Interviewer: The target is a DUF3108 domain-containing protein from Flavobacteriaceae.

Target sequence: MKLITTFLFLIFSAALYSQLDQLDGEYYLEMGNKETKLIEYTLTLHKNGTFYFHSYEHQIKGIPSKIHTYGKGRWSLKDKVVSFFTNKGQDFDERYTLDFYKTKARFITKHPRDKSGRIIKTRLKFFESEIFWIKGIELFKK

Starting minibinder sequence: GAEEIRAEIAELKQQRVALPAQFATKTPQFKSDLPEIKEQIAGEKSKKEKQKLIDLYKFDQMRFKNYLESTLVVMARILRDLPEARAALAAAQ

Predicted structure:
């Protein structure tokens, strides 16, 4: 019985680590086009629990026409929910001004055992944020 | 402690002044942006490019709605929290 229990733990642990390996990386969203208005969001999640976020907007008639906005801090995962945290003393300067505190996203991916032909793109769906343009967007893993 | 409460009060007072000014700046930007995108949707011949513009239009509509909701929530929080923080400071002194 101990051998069977140990084997089941190893299988379960391997599946958990595989899911974690799918989480870290670069997530992206692009909308519009250069002729009208282009919006690009990039979020990088590092395995060490840090993140970087970059927002680029290009609108020819805008003042200014090109806007870069950045955020950074830490993230954690619980039950498929990624929570974002910022430290006022460490995560903000003239370049990094977005505050991701209280931002949450659901990690969505195809389950490793799902052998169906369904296409489920790995992504983060934001459902909570004090940044008004983050709530409701989906960023897709590259 | 009292130092943390004073910092909270200062932050709330700063937000109370900044929020109406930000609202006055942002609202005209949303109102001018949406008709321009809609006009370009109407003129776009490519199905793929038209869909990109439709997606942008829906996103900007969602951003405007979220901005309005967020502004109301933040203002309500400020108006609720500031008197409570002032009372807590008075009790700590």
């Amino acid at each position: 019985m101990k051998l069977i229990t140990t084997f089941l733990f190893l299988i379960f642990s391997a599946a958990l680590y595989s899911q974690l390996d799918q989480l870290d990386g670069e997530y992206y969203l692009e909308m519009g086009n250069k002729e009208t208005k282009l919006i690009e969001y990039t979020l990088t999640l590092h395995k060490n629990g840090t993140f970087y976020f970059h927002s680029y907007e290009h609108q020819i008639k805008g003042i200014p026409s090109k806007i870069h906005t950045y955020g950074k801090g830490r993230w954690s995962l619980k039950d498929k929910v990624v929570s974002f945290f910022t430290n006022k003393g460490q995560d903000f300067d003239e370049r990094y001004t977005l505050d991701f505190y209280k931002t949450k996203a659901r990690f969505i991916t195809k389950h490793p055992r799902d052998k169906s032909g369904r296409i489920i793109k790995t992504r983060l769906k934001f459902f909570e944020s004090e940044i008004f343009w983050i709530k409701g967007i989906e960023l897709f893993k590259k | 402690g009292a130092e943390e409460i004073r910092a909270e009060i200062a932050e709330l007072k700063q937000q109370r002044v900044a929020l109406p000014a930000q609202f006055a700046t942002k609202t005209p930007q949303f109102k001018s942006d949406l008709p321009e995108i809609k006009e370009q949707i109407a003129g776009e011949k490519s199905k793929k490019e038209k869909q990109k513009l439709i997606d942008l239009y829906k996103f900007d509509q969602m951003r405007f709605k979220n901005y309005l909701e967020s502004t109301l929530v933040v203002m309500a929080r400020i108006l609720r929290d500031l008197p409570e923080a002032r009372a807590a400071l008075a009790a700590a002194q």

Designer: All structures and binding effects here are computed predictions, not experimental measurements.

Interviewer: What does Y67→L, on the binder's second helix, do?

Designer: It is predicted to be tolerated, ranking about level with the start, which remains the parent sequence. Tyrosine rests against target F132, and so does leucine, suggesting that this contact does not require an aromatic ring.

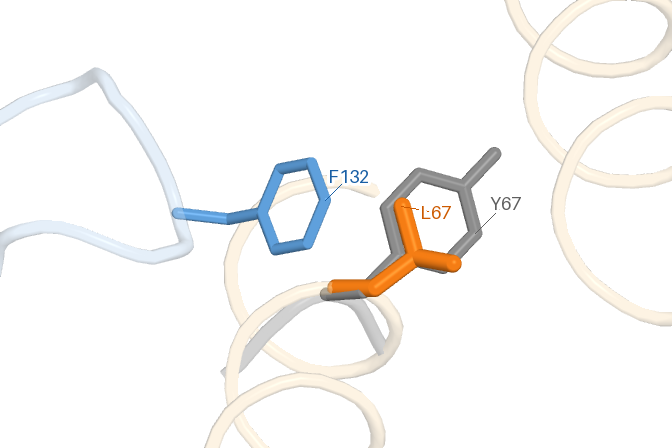
Binder Y67→L beside target F132, with the old side chain gray, the new one orange and target residues blue. Here and below, any dashes link polar atoms that lie close in one sampled model; the text goes by what most predictions agree on, which may be fewer bonds.

Interviewer: How about K52→M/F59→I, on the same helix?

Designer: The pair ranks lower and is dropped. In the parent sequence, K52 only grazes target G32, while F59 nestles among target strand residues M31, I39, Y41 and I137. The variant cannot be placed reliably. Isoleucine may cover that hydrophobic patch less well than phenylalanine, but neither mutation is tested alone.

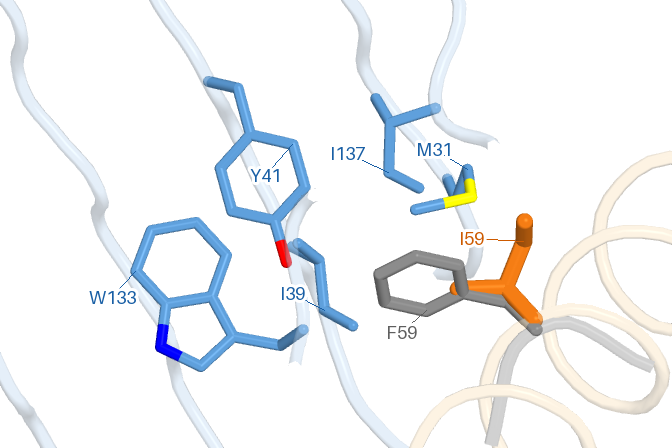
Binder F59→I with target M31, I39, Y41, W133 and I137.

Interviewer: And L56→D, also on the second helix?

Designer: That is predicted to be severely damaging. Binder L56 fits against target M31, G32, K37 and I39, whereas aspartate yields no dependable binding arrangement. A short, charged side chain probably loses the nonpolar packing and is costly to shield from water.

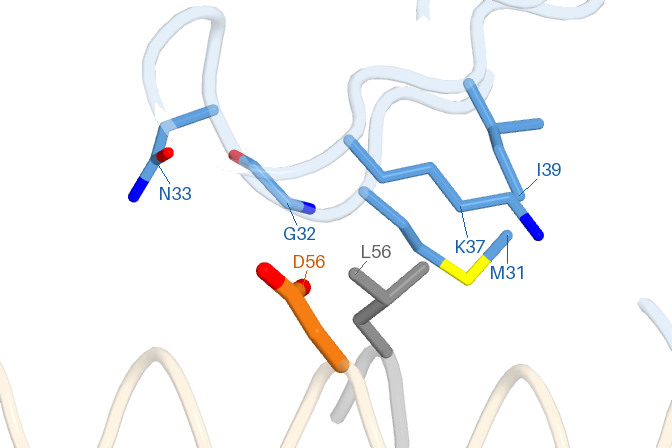
Binder L56→D, overlaid on the parent sequence's pose, with target M31, G32, N33, K37 and I39.

Interviewer: What happens with Y67→L/R77→K?

Designer: The ranking hardly moves, so the parent sequence stays. Leucine again preserves the contact with target F132. At binder position 77, farther along the second helix, neither arginine nor lysine engages the target consistently, and the positive charge is conserved.

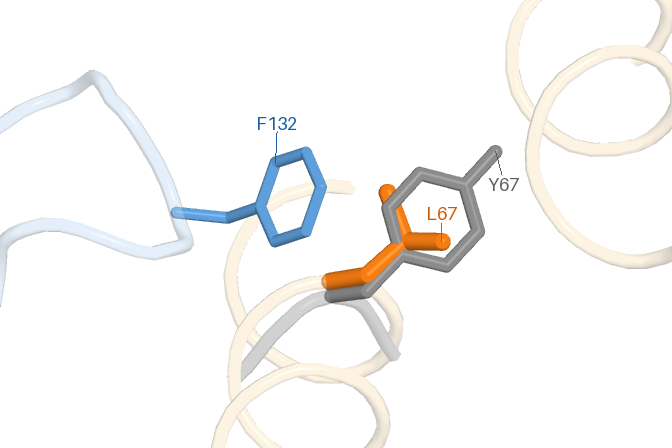
Binder Y67→L next to target F132.

Interviewer: How does L56→A fare?

Designer: It ranks far lower, and leucine is retained. Alanine leaves the binder's placement uncertain, where leucine reaches target M31, G32, K37 and I39. Since alanine adds no charge, the loss of leucine's hydrophobic bulk could explain both this result and the aspartate one.

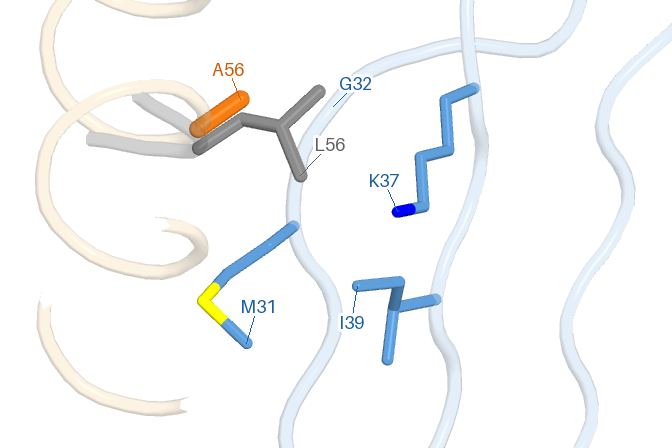
Binder L56→A, superimposed on the parent sequence's pose, with target M31, G32, K37 and I39.

Interviewer: What about E11→L/R63→D, one mutation on each helix?

Designer: The calculation disfavors it, so neither is kept. Binder E11 has no stable target partner, but R63 forms a salt bridge with target E57 and leans on W133, despite lying near the target's positive K37. The variant has no trustworthy pose. Aspartate could repel target E57, although the effect of position 11 cannot be separated out.

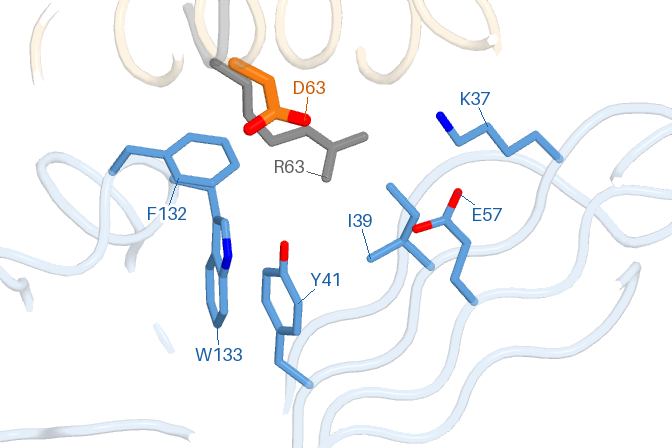
Binder R63→D with target K37, I39, Y41, E57, F132 and W133.

Interviewer: What does Q40→T do on the first helix?

Designer: It comes out about even and is not adopted. Threonine touches the target's loop residue T36 just as glutamine does, so a shorter polar side chain seems sufficient. Elsewhere, binder E49 approaches the similarly charged target E35, and binder M62 leaves target G136, with little net effect.

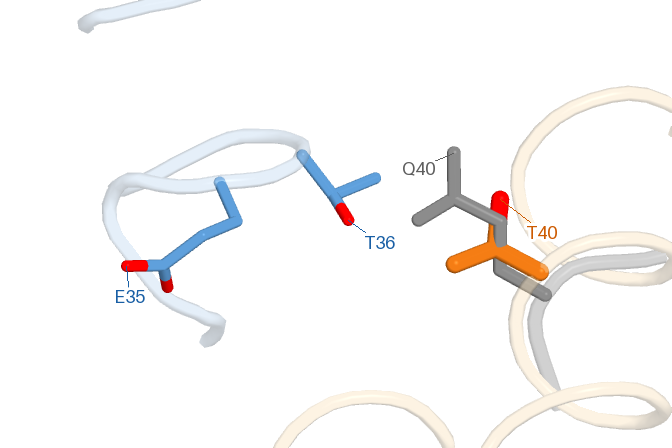
Binder Q40→T beside target E35 and T36.

Interviewer: And Y67→M?

Designer: Methionine is predicted to be tolerated, with no clear gain, so the parent sequence is unchanged. It takes over tyrosine's contact with target F132. In this background, several side chains with nonpolar surface appear interchangeable against that loop.

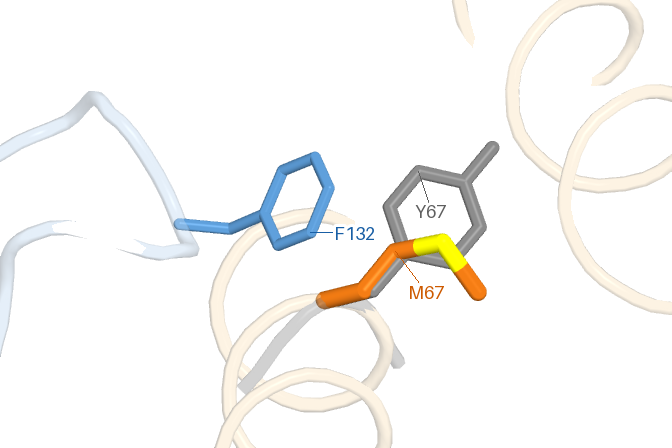
Binder Y67→M alongside target F132.

Interviewer: How does E36→W, on the first helix, compare?

Designer: It ranks higher and becomes the parent sequence. Glutamate lies against target K61, while tryptophan keeps that contact and extends to target T36 and Q59. Its broad ring plausibly covers the nonpolar portions of these polar side chains. The gain comes even though binder E49 nears target E35 and binder M62 loses touch with target G136.

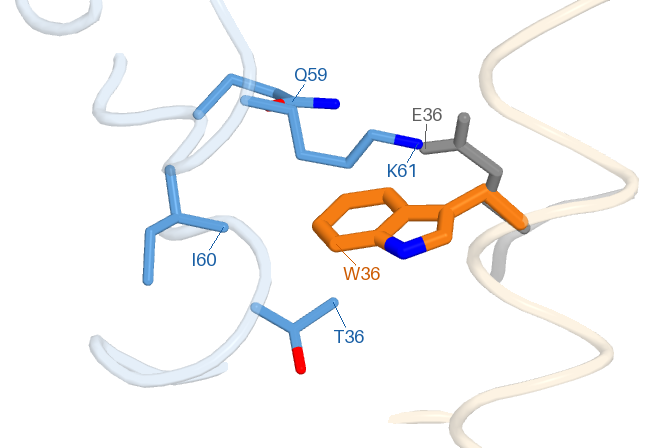
Binder E36→W with target T36, Q59, I60 and K61.

Interviewer: With W36 in place, what comes of F59→I/R63→M?

Designer: This combination is predicted to be damaging and is set aside. Binder I59 still meets target M31 and I137 but loses I39 and Y41. Binder M63 lies against target Y41 and W133, without arginine's salt bridge to E57. Nearby, binder L56 loses target M31, while binder M62 picks up target G136 and I137. Thinner packing over the strands is a possible cause, though the mutations act together here.

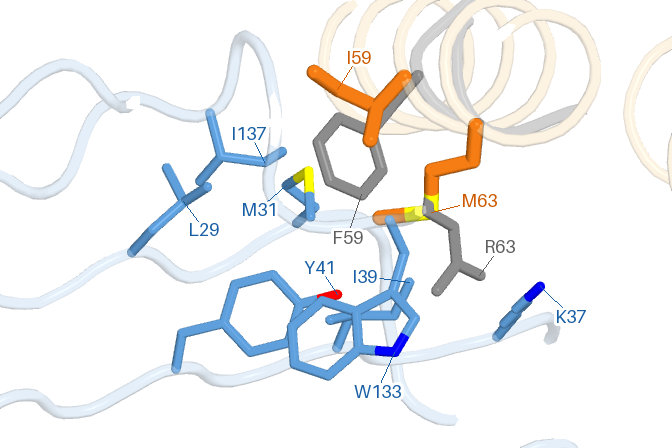
Binder F59→I/R63→M with target L29, M31, K37, I39, Y41, W133 and I137.

Interviewer: What about R63→I alone?

Designer: It ranks about the same, and arginine stays. Isoleucine contacts target F132 and W133, giving up both the attraction to target E57 and the repulsion from K37. Binder L56 again loses target M31. The salt bridge therefore seems replaceable by hydrophobic contact. That points toward F59→I as the problem in the previous pair, without proving it, since methionine and isoleucine differ.

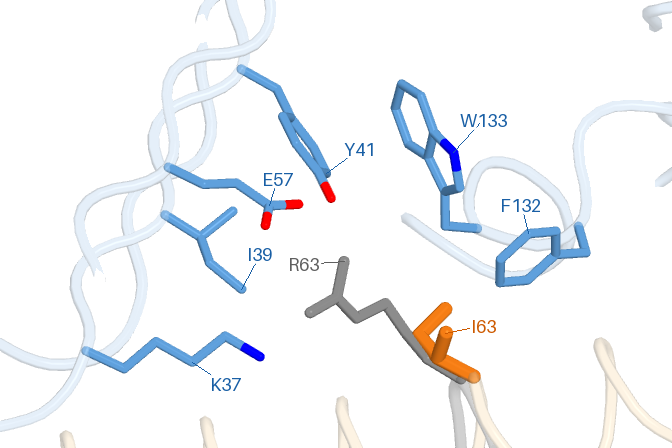
Binder R63→I with target K37, I39, Y41, E57, F132 and W133.

Interviewer: What does Y67→L do in the current parent sequence?

Designer: It is strongly favored by the calculation and is carried forward. Position 67 touches target F132 before and after, but now binder Q22 and K26 also reach that ring, and binder D33 settles against target Q59. The smaller leucine may let the first helix fit more closely once W36 is present. The same mutation is neutral in the starting sequence, so its predicted value depends on the background.

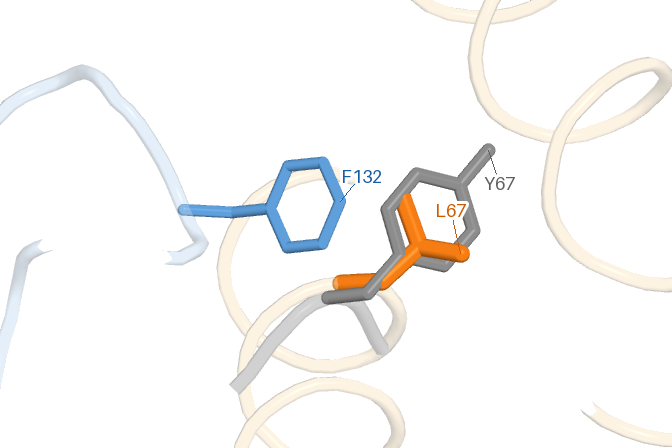
Binder Y67→L shown with target F132.

Interviewer: How about E11→D/K52→L?

Designer: Together they are predicted to be advantageous, and both enter the parent sequence. Binder D11 makes a salt bridge to the target's loop residue K88, where glutamate has no lasting contact. L52, like lysine, merely brushes target G32. Binder S70 gains a hydrogen bond to the backbone of target E130 and contact with F132, although binder D33 draws near the negative target E57. The new polar pairings may help, but neither mutation can be credited alone.

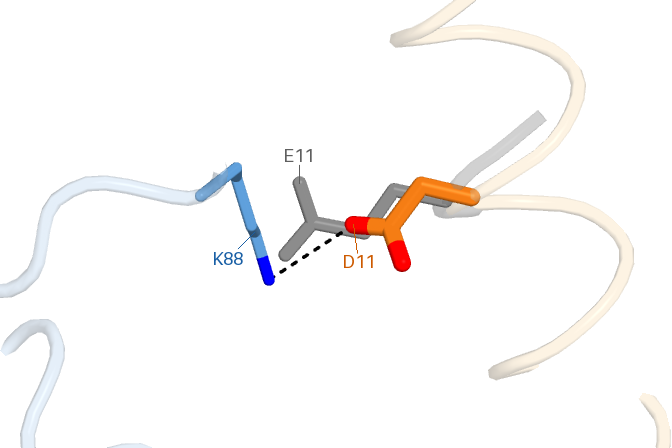
Binder E11→D beside target K88, with the earlier binder overlaid on the new pose.

Interviewer: And A7→Q, near the beginning of the first helix?

Designer: That variant ranks lower, so alanine remains. Alanine has no regular contact with the target, and glutamine only skims target K88. The contacts do not explain the drop.

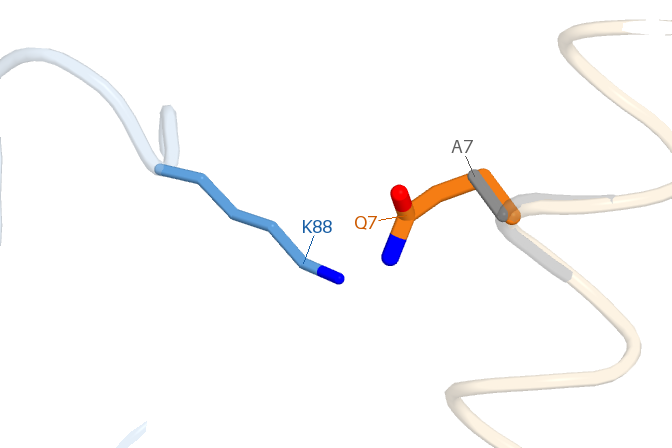
Binder A7→Q near target K88, with the earlier binder superimposed on the new pose.

Interviewer: What is the result of Q22→S/K26→W, on the same helix?

Designer: It is disfavored, and both mutations are left behind. Serine loses glutamine's contact with target F132, while tryptophan keeps lysine's and adds target W133. The bridge from binder D11 to target K88 disappears, as does binder M62's contact with target G136, though binder D33 also escapes the repulsion from target E57. The pair may shift the binder enough to outweigh the added aromatic contact.

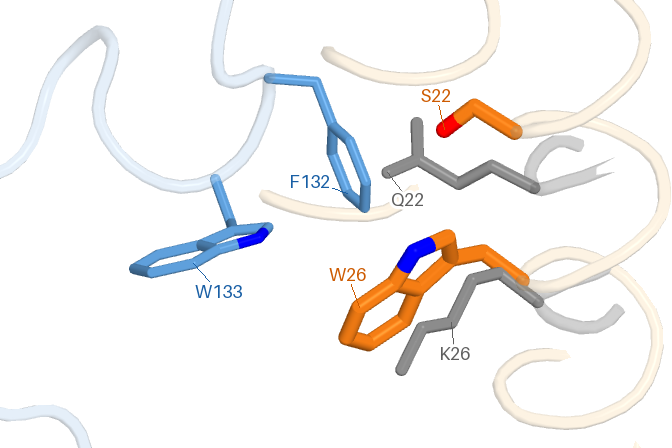
Binder Q22→S/K26→W with target F132 and W133.

Interviewer: How does L56→Q turn out?

Designer: The calculation heavily disfavors it. Leucine's fit against target M31, G32, K37 and I39 gives way to a complex with no well-defined arrangement. Glutamine is uncharged and roughly leucine's size, so together with aspartate and alanine it suggests that this site needs both bulk and hydrophobicity.

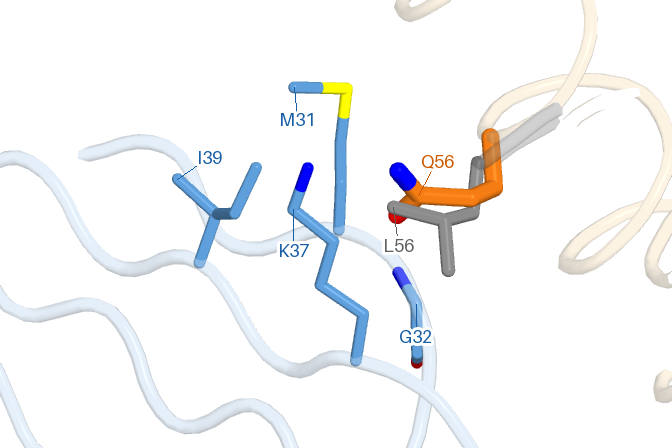
Binder L56→Q with target M31, G32, K37 and I39.

Interviewer: Which design ranks highest overall?

Designer: The one carrying E11→D/E36→W/K52→L/Y67→L. It ranks far above the start, and its interface is predicted with confidence.

Final sequence: GAEEIRAEIADLKQQRVALPAQFATKTPQFKSDLPWIKEQIAGEKSKKEKQLLIDLYKFDQMRFKNLLESTLVVMARILRDLPEARAALAAAQ

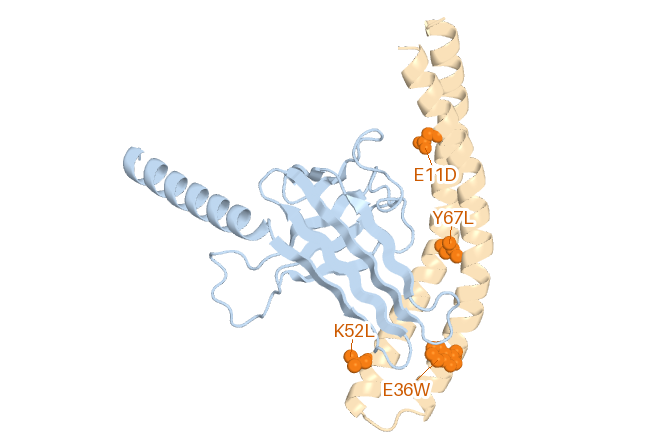
The whole final complex, with the target pale blue, the binder pale orange and side chains that differ from the start as orange spheres.

Interviewer: What does this target want from a binder?

Designer: The predictions favor a hydrophobic center on the binder's second helix, laid over the target strands around M31, I39, Y41 and I137. Leucine at binder position 56 is the clearest preference. Phenylalanine at 59 also appears important, though that evidence comes from paired mutations.

Around this center, they favor a broad aromatic side chain at binder position 36, facing target T36, Q59, I60 and K61. With that tryptophan present, leucine is preferred to tyrosine at 67, where it joins binder Q22, K26, F30, N66 and S70 around target F132.

Polar contacts complete the modelled interface. Binder D33 and D60 pair with target K37, and binder N66 and S70 hydrogen-bond to the target's loop backbone, although none of these positions is varied. Binder D11, favored together with L52, pairs with target K88. Position 63 accepts arginine or isoleucine, and 40 accepts glutamine or threonine.

The predictions argue most strongly against small, polar or charged residues at binder position 56. They also disfavor glutamine at 7, the Q22→S/K26→W pair, and the combinations containing isoleucine at 59 or aspartate at 63.